The target is a shikimate dehydrogenase family protein from Enterobacterales.

Target sequence: MKPMVINGSTRLYGIAGDPVAQVKTPELLNSFFQQTGINAVCVPLQVATSGFEASLRGVMQLSNLDGLVITVPHKVRACALTESLSAEALRVGAVNVLRRCEDGGWHGDMFDGTGLTVGLLRLGFVLKGQHVKQLGAGGSGVCHSVRS

Starting minibinder sequence: MEEKEKLEEILVEFREKLKEEYAKNGSVDPDDVVRFFQIALKAPDDPRAFLEALAYVNGLLNE

Computed backbone of the complex, before any changes:
């Protein structure tokens, strides 16, 4: 297995928390990128609670950053940094993922490990027709600008 | 449509597999994690499925 070569086209993913030295996710994800030839890298981001919002907003302006996993202790505070939140994130008041949308904005999600249950809730929400266009027009990658 | 449902079922099964590995061994097989990420990239809602898989692994191992 050859070392990963980072270049000017490499996409970034981050694990943001405090502390982060103990997280094992970057090794696993970077091994996946290397084995599959995806030009991306995952880096740990130790972000202190003091000044958290300013620091993370600065990181989120990097145009080559595609997503962030948010871990302890920032999951609640990170909710305020996005243009939209999933229904689950709103319900829980926390996020563990921030993803970049097509318009350059950020969307927060809370994946609780019961993906089947979350999937069923999302399907039910779409079938009730709240904000989704009929006939399959609910474009992938669209971010909700929902404050509720 | 049918492909999306199959992939979601496979992802749920794989999440349970990783959870059981961790509970039993205190660790997960890196090859299973790589396979999990590969499957998640094939999901119809690719950006969300991959990030969901990433969040799941991070929570399992570090939280």
């Amino acid at each position: 297995m050859k070392p990963m070569v980072i270049n000017g086209s490499t996409r970034l993913y981050g694990i943001a928390g405090d502390p982060v030295a103990q997280v094992k996710t970057p090794e696993l994800l970077n091994s996946f990128f290397q084995q599959t030839g995806i030009n991306a890298v995952c880096v740990p981001l130790q972000v202190a609670t003091s000044g958290f919002e300013a620091s993370l907003r600065g990181v989120m302006q990097l145009s080559n950053l595609d997503g962030l996993v948010i871990t302890v202790p920032h999951k609640v505070r990170a909710c305020a940094l996005t243009e939209s939140l999933s229904a689950e994130a709103l319900r829980v008041g926390a996020v563990n993922v921030l993803r970049r949308c097509e318009d350059g904005g950020w969307h927060g999600d809370m994946f609780d490990g019961t993906g089947l249950t979350v999937g069923l809730l999302r399907l039910g929400f779409v079938l009730k027709g709240q904000h989704v266009k009929q006939l399959g027009a609910g474009g992938s990658g669209v971010c909700h600008s929902v404050r509720s | 449509m049918e492909e999306k449902e199959k992939l979601e079922e496979i992802l749920v099964e794989f999440r349970e597999k990783l959870k059981e590995e961790y509970a039993k061994n205190g660790s997960v097989d890196p090859d299973d994690v790589v396979r999990f990420f590969q499957i998640a990239l094939k999901a119809p809602d690719d950006p969300r499925a991959f990030l969901e898989a990433l969040a799941y692994v991070n929570g399992l191992l570090n939280e």

All structures and effects on binding described here are a model's predictions, plausible perhaps, but never measured.

The first mutant had tyrosine in place of Phe36, in the binder's second helix, and was predicted to be beneficial. Neither ring made steady contact with the target, so any benefit was probably indirect. The binder shifted, and its Arg48 gained a salt bridge to the target's Asp109. This became the best design so far.

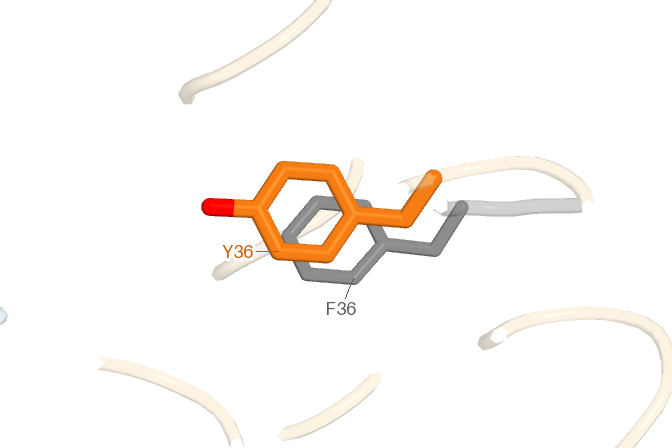
Tyrosine in place of Phe36, with the old side chain gray and the new one orange; target residues, blue in the close-ups, are too distant to appear here. These views use one predicted model apiece and draw its polar contacts as dashes; the discussion ignores those that don't recur across predictions.

Glutamine in place of Asn62, in the binder's third helix, was computed to be unfavorable. The asparagine had packed against the target's Val23 and hydrogen-bonded to Thr25 and the backbone of Lys24. Glutamine only grazed Gln22, Val23 and Thr71, the binder moved, and its Glu63 lost a hydrogen bond to the target's Thr71. The longer side chain probably placed the same amide poorly. Asn62 stayed.

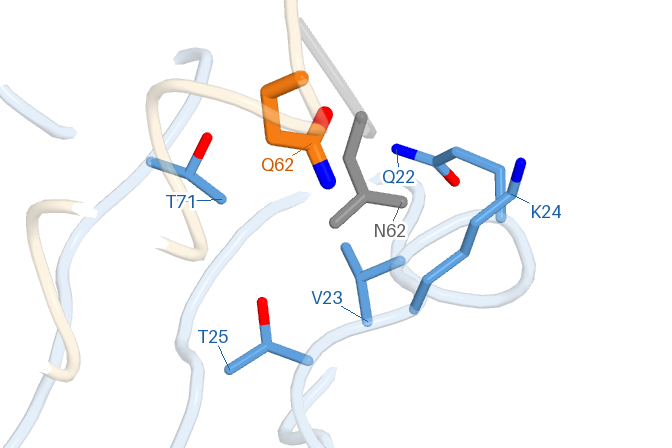
Glutamine in place of Asn62, with target residues Gln22, Val23, Lys24, Thr25 and Thr71.

With alanine in place of Glu52, also in the third helix, the mutant was predicted to be strongly deleterious and was dropped. The glutamate had lain against the target's Phe111, whereas the mutant could not be placed on the target with confidence. Losing that packing or the negative charge may have mattered, though so modest a contact hardly explained the size of the effect.

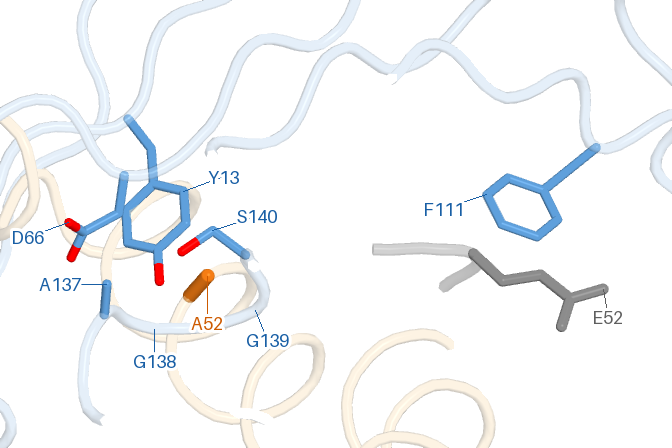
Alanine in place of Glu52, overlaid on the earlier pose, with target residues including Tyr13, Asp66 and Phe111.

Glutamate in place of Asn58, further along that helix, was predicted to be very harmful. The asparagine had hydrogen-bonded to the target's Thr25 and packed against it and Val69. No reliable binding arrangement emerged with glutamate, perhaps because a longer, charged group was hard to accommodate in this partly nonpolar site. Asn58 was kept.

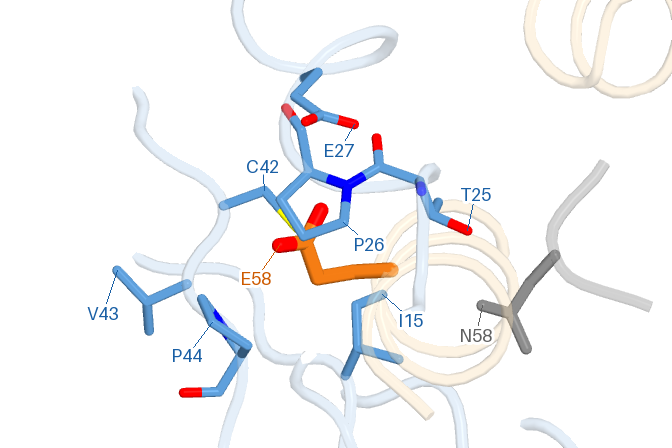
Glutamate in place of Asn58, overlaid on the earlier pose, with target residues including Ile15, Thr25 and Glu27.

The next mutant combined asparagine in place of Arg48, in the loop before the third helix, with tyrosine in place of Glu63, at the binder's C-terminus. The pair was computed to be unfavorable. Asn48 still touched the target's Phe111 and replaced the salt bridge to Asp109 with hydrogen bonds to Asp109 and Arg99, removing a like-charge approach to the latter. Tyr63 lay against the target's Leu116, giving up the glutamate's hydrogen bond to Thr71 and salt bridge to Lys75. The binder shifted, and its Asn62 let go of the target's Thr25. The lost charge pairs may have outweighed the gains, but neither mutation could be blamed individually, and neither was retained.

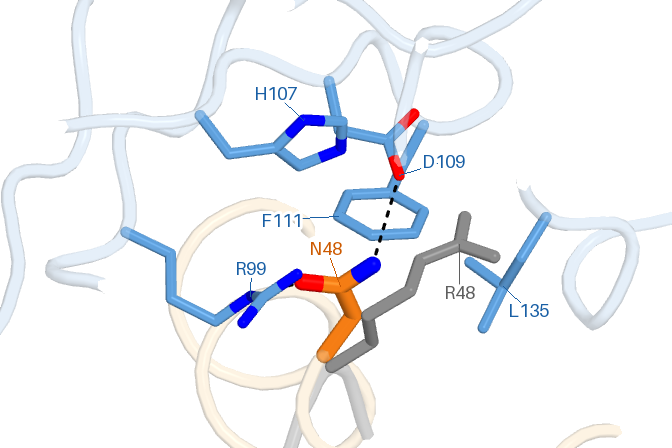
Asparagine in place of Arg48, with the old binder overlaid on the new pose and target residues including Arg99, Asp109 and Phe111.

Arginine in place of Lys19, in the first helix, together with methionine in place of Leu41, in the second, was predicted to be helpful. Lys19 had had no steady partner, and the arginine merely brushed the target's Gly113. Met41 kept the leucine's contact with the target's Phe32 and also reached Ile38, as a flexible, unbranched side chain can. The binder's Asn58 gained a hydrogen bond to the target's Thr71 as well. The added packing was a plausible contributor, although the mutations were never separated. Both entered the best design so far.

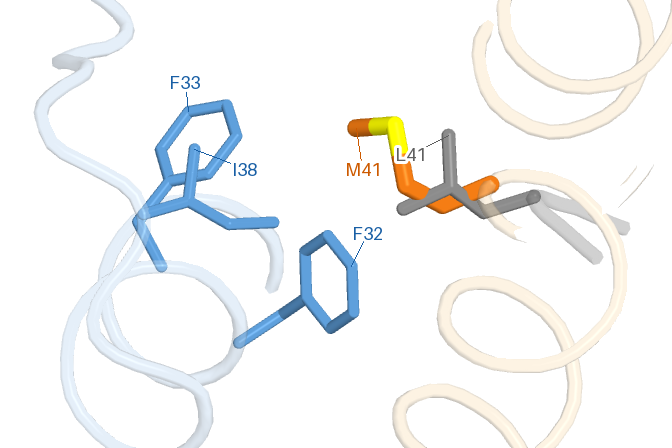
Methionine in place of Leu41, with target residues Phe32, Phe33 and Ile38.

The mutant with glycine in place of Ala49, at the start of the third helix, was predicted to be deleterious. Neither residue had a steady contact with the target, but the hydrogen bond from the binder's Asn58 to the target's Thr71 disappeared. Glycine favors a helix much less than alanine does, so it may have loosened this part of the binder. Ala49 remained.

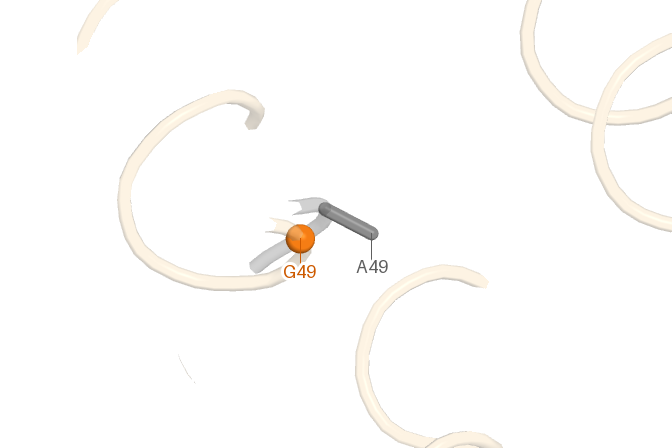
Glycine in place of Ala49, with the old binder overlaid on the new pose and no target residue near enough to draw.

Tyrosine in place of Phe50, the next residue in the helix, was computed to be highly unfavorable. The phenylalanine had nestled among the target's Tyr13, Leu29, Phe32 and Phe33, and adding a hydroxyl left the model without a trustworthy complex. This hydrophobic pocket probably offered neither room nor a partner for the polar group. The mutation was discarded.

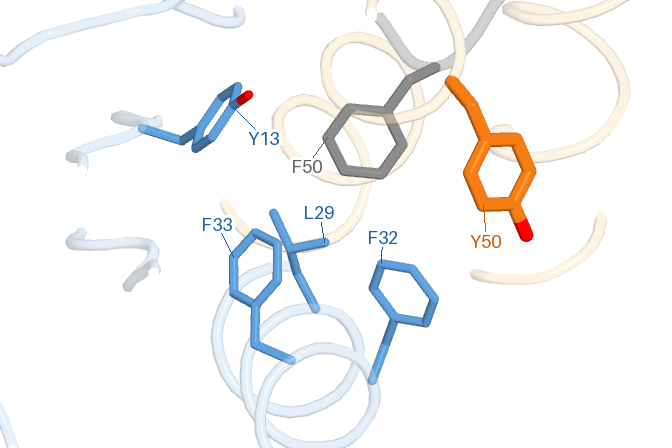
Tyrosine in place of Phe50, overlaid on the earlier pose, with target residues Tyr13, Leu29, Phe32 and Phe33.

Aspartate in place of Gly59, late in the third helix, was predicted to be neutral. Where glycine had made no steady contact, aspartate formed a salt bridge to the target's Lys75 and a hydrogen bond to Asn96, against which the binder's Ala55 also settled. However, the binder's Asn62 lost its hydrogen bonds to the target's Thr25 and Lys24 backbone, and Glu63 lost its bond to the target's Thr71. The gains and losses apparently canceled, and the best design so far kept Gly59.

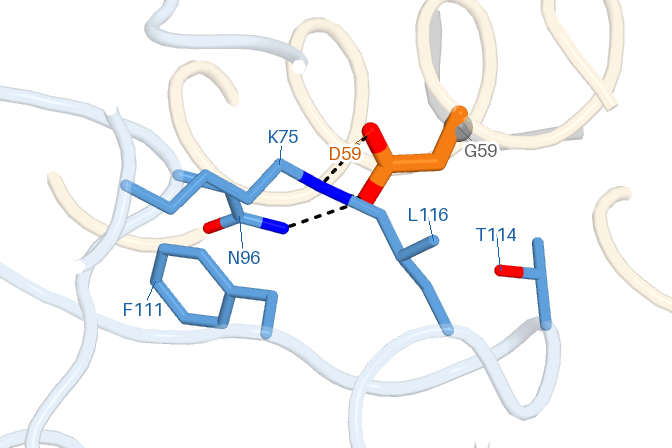
Aspartate in place of Gly59, with target residues including Lys75, Asn96 and Phe111.

Lysine in place of Arg48 was predicted to be harmless, though no improvement. By this stage the binder's loop arginine rested against the target's Arg99 and Phe111, with no salt bridge to Asp109. Lysine kept the positive charge but only skimmed Phe111, suggesting that this packing contributed little in that pose. Arginine was retained.

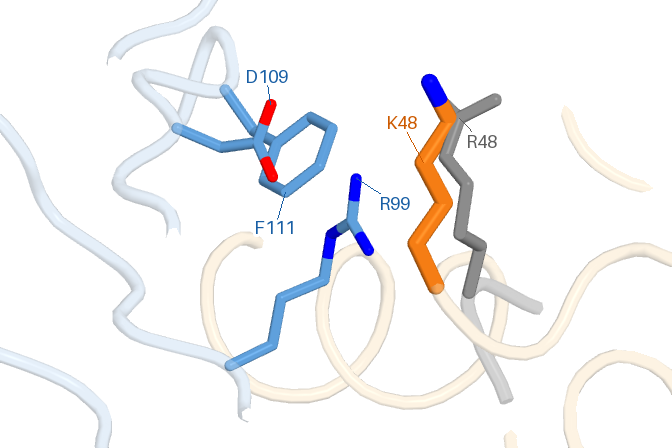
Lysine in place of Arg48, with target residues Arg99, Asp109 and Phe111.

A double mutant carried leucine in place of Ala43, in the loop after the second helix, and alanine in place of Phe50. It was predicted to be severely deleterious. Ala43 had had no steady target contact, while Phe50 had filled the pocket formed by the target's Tyr13, Leu29, Phe32 and Phe33. The mutant's position on the target was uncertain. Emptying the pocket was the likelier cause, but a contribution from the leucine could not be excluded. Both mutations were dropped.

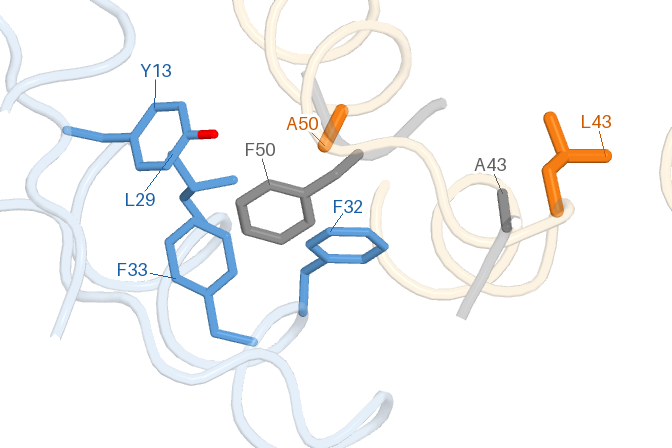
Alanine in place of Phe50 and leucine in place of Ala43, with target residues Tyr13, Leu29, Phe32 and Phe33.

Leucine in place of Phe37, in the second helix, was computed to be strongly unfavorable. The ring had spanned the target's Leu28, Leu29 and Phe32, whereas leucine reached only Phe32. The binder's Val34 picked up the target's Gln35, but Asn58 lost its hydrogen bond to the target's Thr71. Hydrophobicity alone seemed insufficient here without the breadth of the aromatic ring, and Phe37 stayed.

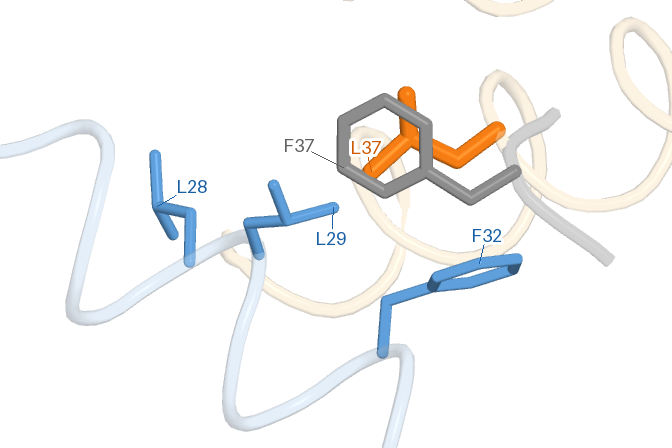
Leucine in place of Phe37, with target residues Leu28, Leu29 and Phe32.

Alanine in place of Leu54, midway along the third helix, was predicted to be highly beneficial. Leucine had touched the target's Leu29 and Val69, and alanine kept only Leu29. The binder moved, however, so that its Arg48 packed against the target's Tyr13 and hydrogen-bonded to the backbones of Asp66 and Arg100. In exchange, the binder's Met41 left the target's Ile38, Leu51 left Arg99, and Asn58 lost its hydrogen bond to Thr25. The bulky leucine had perhaps been propping the helix away from a better fit. This mutant became the best design so far.

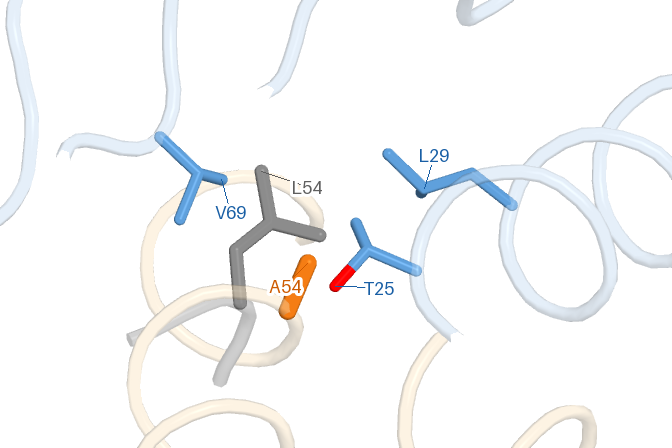
Alanine in place of Leu54, with the old binder overlaid on the new pose and target residues Thr25, Leu29 and Val69.

For glutamine in place of Phe50, the effect was predicted to be very harmful. The binder's ring had still been seated among the target's Tyr13, Leu29, Phe32 and Phe33, and with glutamine no convincing complex was found. Like the tyrosine and alanine mutants, this suggested a pocket that needed filling with something wholly nonpolar. Phe50 was kept.

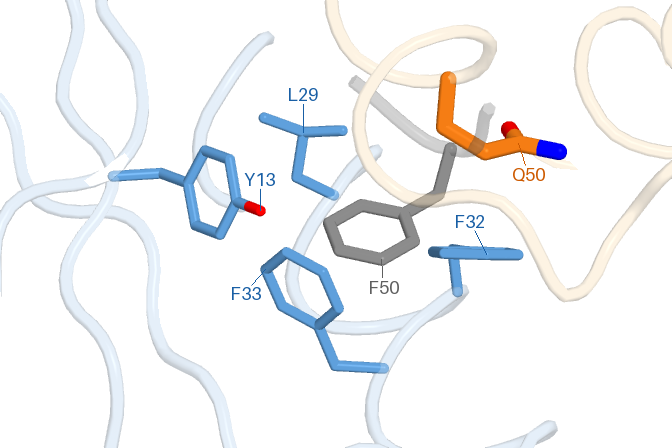
Glutamine in place of Phe50, with target residues Tyr13, Leu29, Phe32 and Phe33.

Valine in place of Tyr56, in the third helix, was computed to be markedly unfavorable. Tyrosine had stretched along the target's Phe111, Asp112 and Gly113, while valine touched only Phe111. As the binder shifted, its Arg15 lost both packing and a backbone hydrogen bond at the target's Gly113, and Asn62 came away from the target's Val23. The long ring probably helped hold the binder against the Gly113 loop, so a short, branched residue was a poor substitute. It was not adopted.

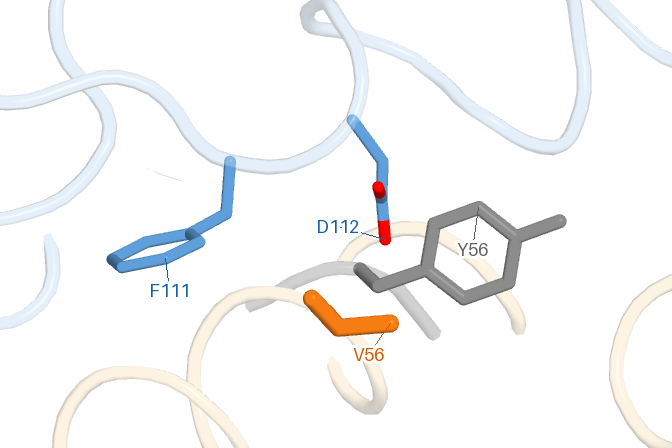
Valine in place of Tyr56, with the old binder overlaid on the new pose and target residues Phe111 and Asp112.

Isoleucine in place of Glu8, in the first helix, was paired with alanine in place of Arg48, and the mutant was predicted to be strongly deleterious. Glu8 had had no steady partner, while Ile8 packed against the target's Leu120. Ala48 scarcely reached the target's Arg99, giving up the arginine's packing on Tyr13 and Val146 and its hydrogen bonds to the Asp66 and Arg100 backbones. In the altered pose, the binder's Leu11, Leu51 and Glu52 found new contacts, but Val34 and Gln38 left the target's Phe32, and Glu52 lost a salt bridge it had acquired with the target's Arg99. Either the missing arginine or a pull toward Leu120 could have displaced the binder. Neither mutation was carried forward.

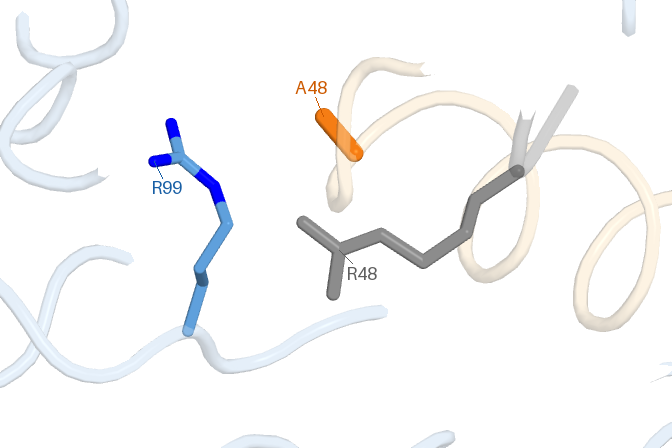
Alanine in place of Arg48, with the old binder overlaid on the new pose and target residue Arg99.

Alanine in place of Glu52, now tried in the design containing Ala54, was again predicted to be very harmful. Here the glutamate had paired with the target's Arg99, despite lying near the like-charged Asp109, and had packed against Phe111. Alanine kept only the Phe111 contact. The binder shifted, bringing its Leu51 onto the target's Tyr13 and Val57 onto Leu28, but taking Arg15 off Gly113 and Phe37 off Leu29. The lost salt bridge may have contributed, although the earlier alanine mutant had fared badly with no such bridge to lose. Glutamate's length or charge therefore seemed to matter more generally, and it stayed.

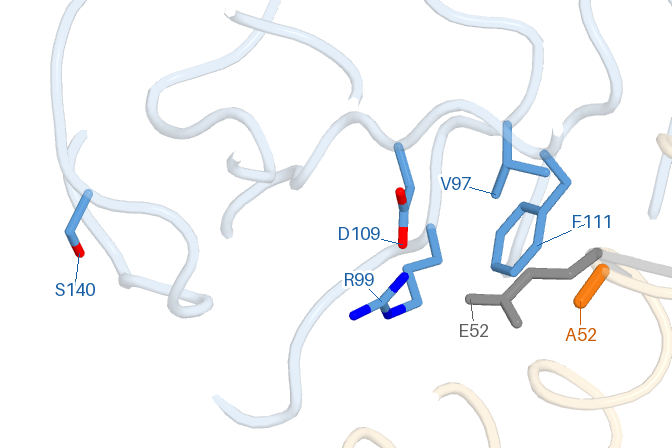
Alanine in place of Glu52, with target residues including Arg99, Asp109 and Phe111.

The best design overall had tyrosine in place of Phe36, arginine in place of Lys19, methionine in place of Leu41 and alanine in place of Leu54. Together these were computed to be highly favorable relative to the start, and the interface was modelled with confidence.

Final sequence: MEEKEKLEEILVEFREKLREEYAKNGSVDPDDVVRYFQIAMKAPDDPRAFLEAAAYVNGLLNE

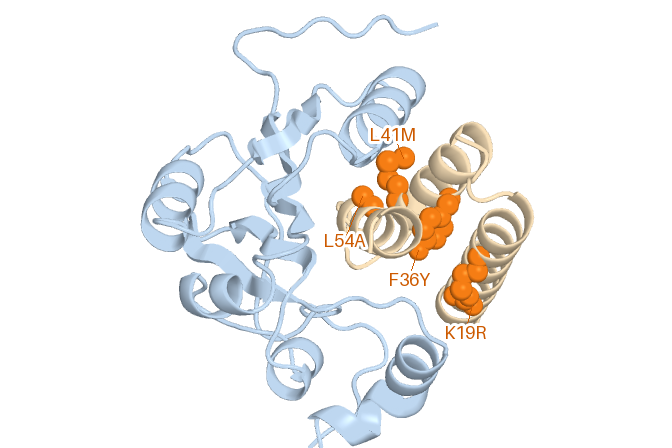
The final complex, with the target pale blue, the binder pale orange and the side chains that differ from the start as orange spheres.

Taken together, the predictions favored a nonpolar, aromatic center: binder Phe50 in the pocket of target Tyr13, Leu29, Phe32 and Phe33, and binder Phe37 across Leu28, Leu29 and Phe32, with Met41 alongside. Nearby, position 54 did much better with alanine than with leucine. At the target's loop from Phe111 to Gly113, the preference was for a large ring at binder position 56, accompanied by Arg15.

Around that center, the predictions favored polar side chains of the right reach. These were binder Glu52 by target Arg99 and Phe111, and short, neutral amides at binder positions 58 and 62, near target Thr71 and Val23 respectively. Binder Arg48, against the target's Asp66 and Arg100 backbones, and Glu63, paired with Lys75, also looked worth keeping, though the evidence came from double mutants and lysine had been tolerated at 48 in an earlier pose. The changes to avoid were polar groups at 50, smaller residues at 37, 50, 52 or 56, glutamate at 58, glutamine at 62 and glycine at 49. An added salt bridge, as at 59, brought no predicted gain when neighboring hydrogen bonds were lost with it.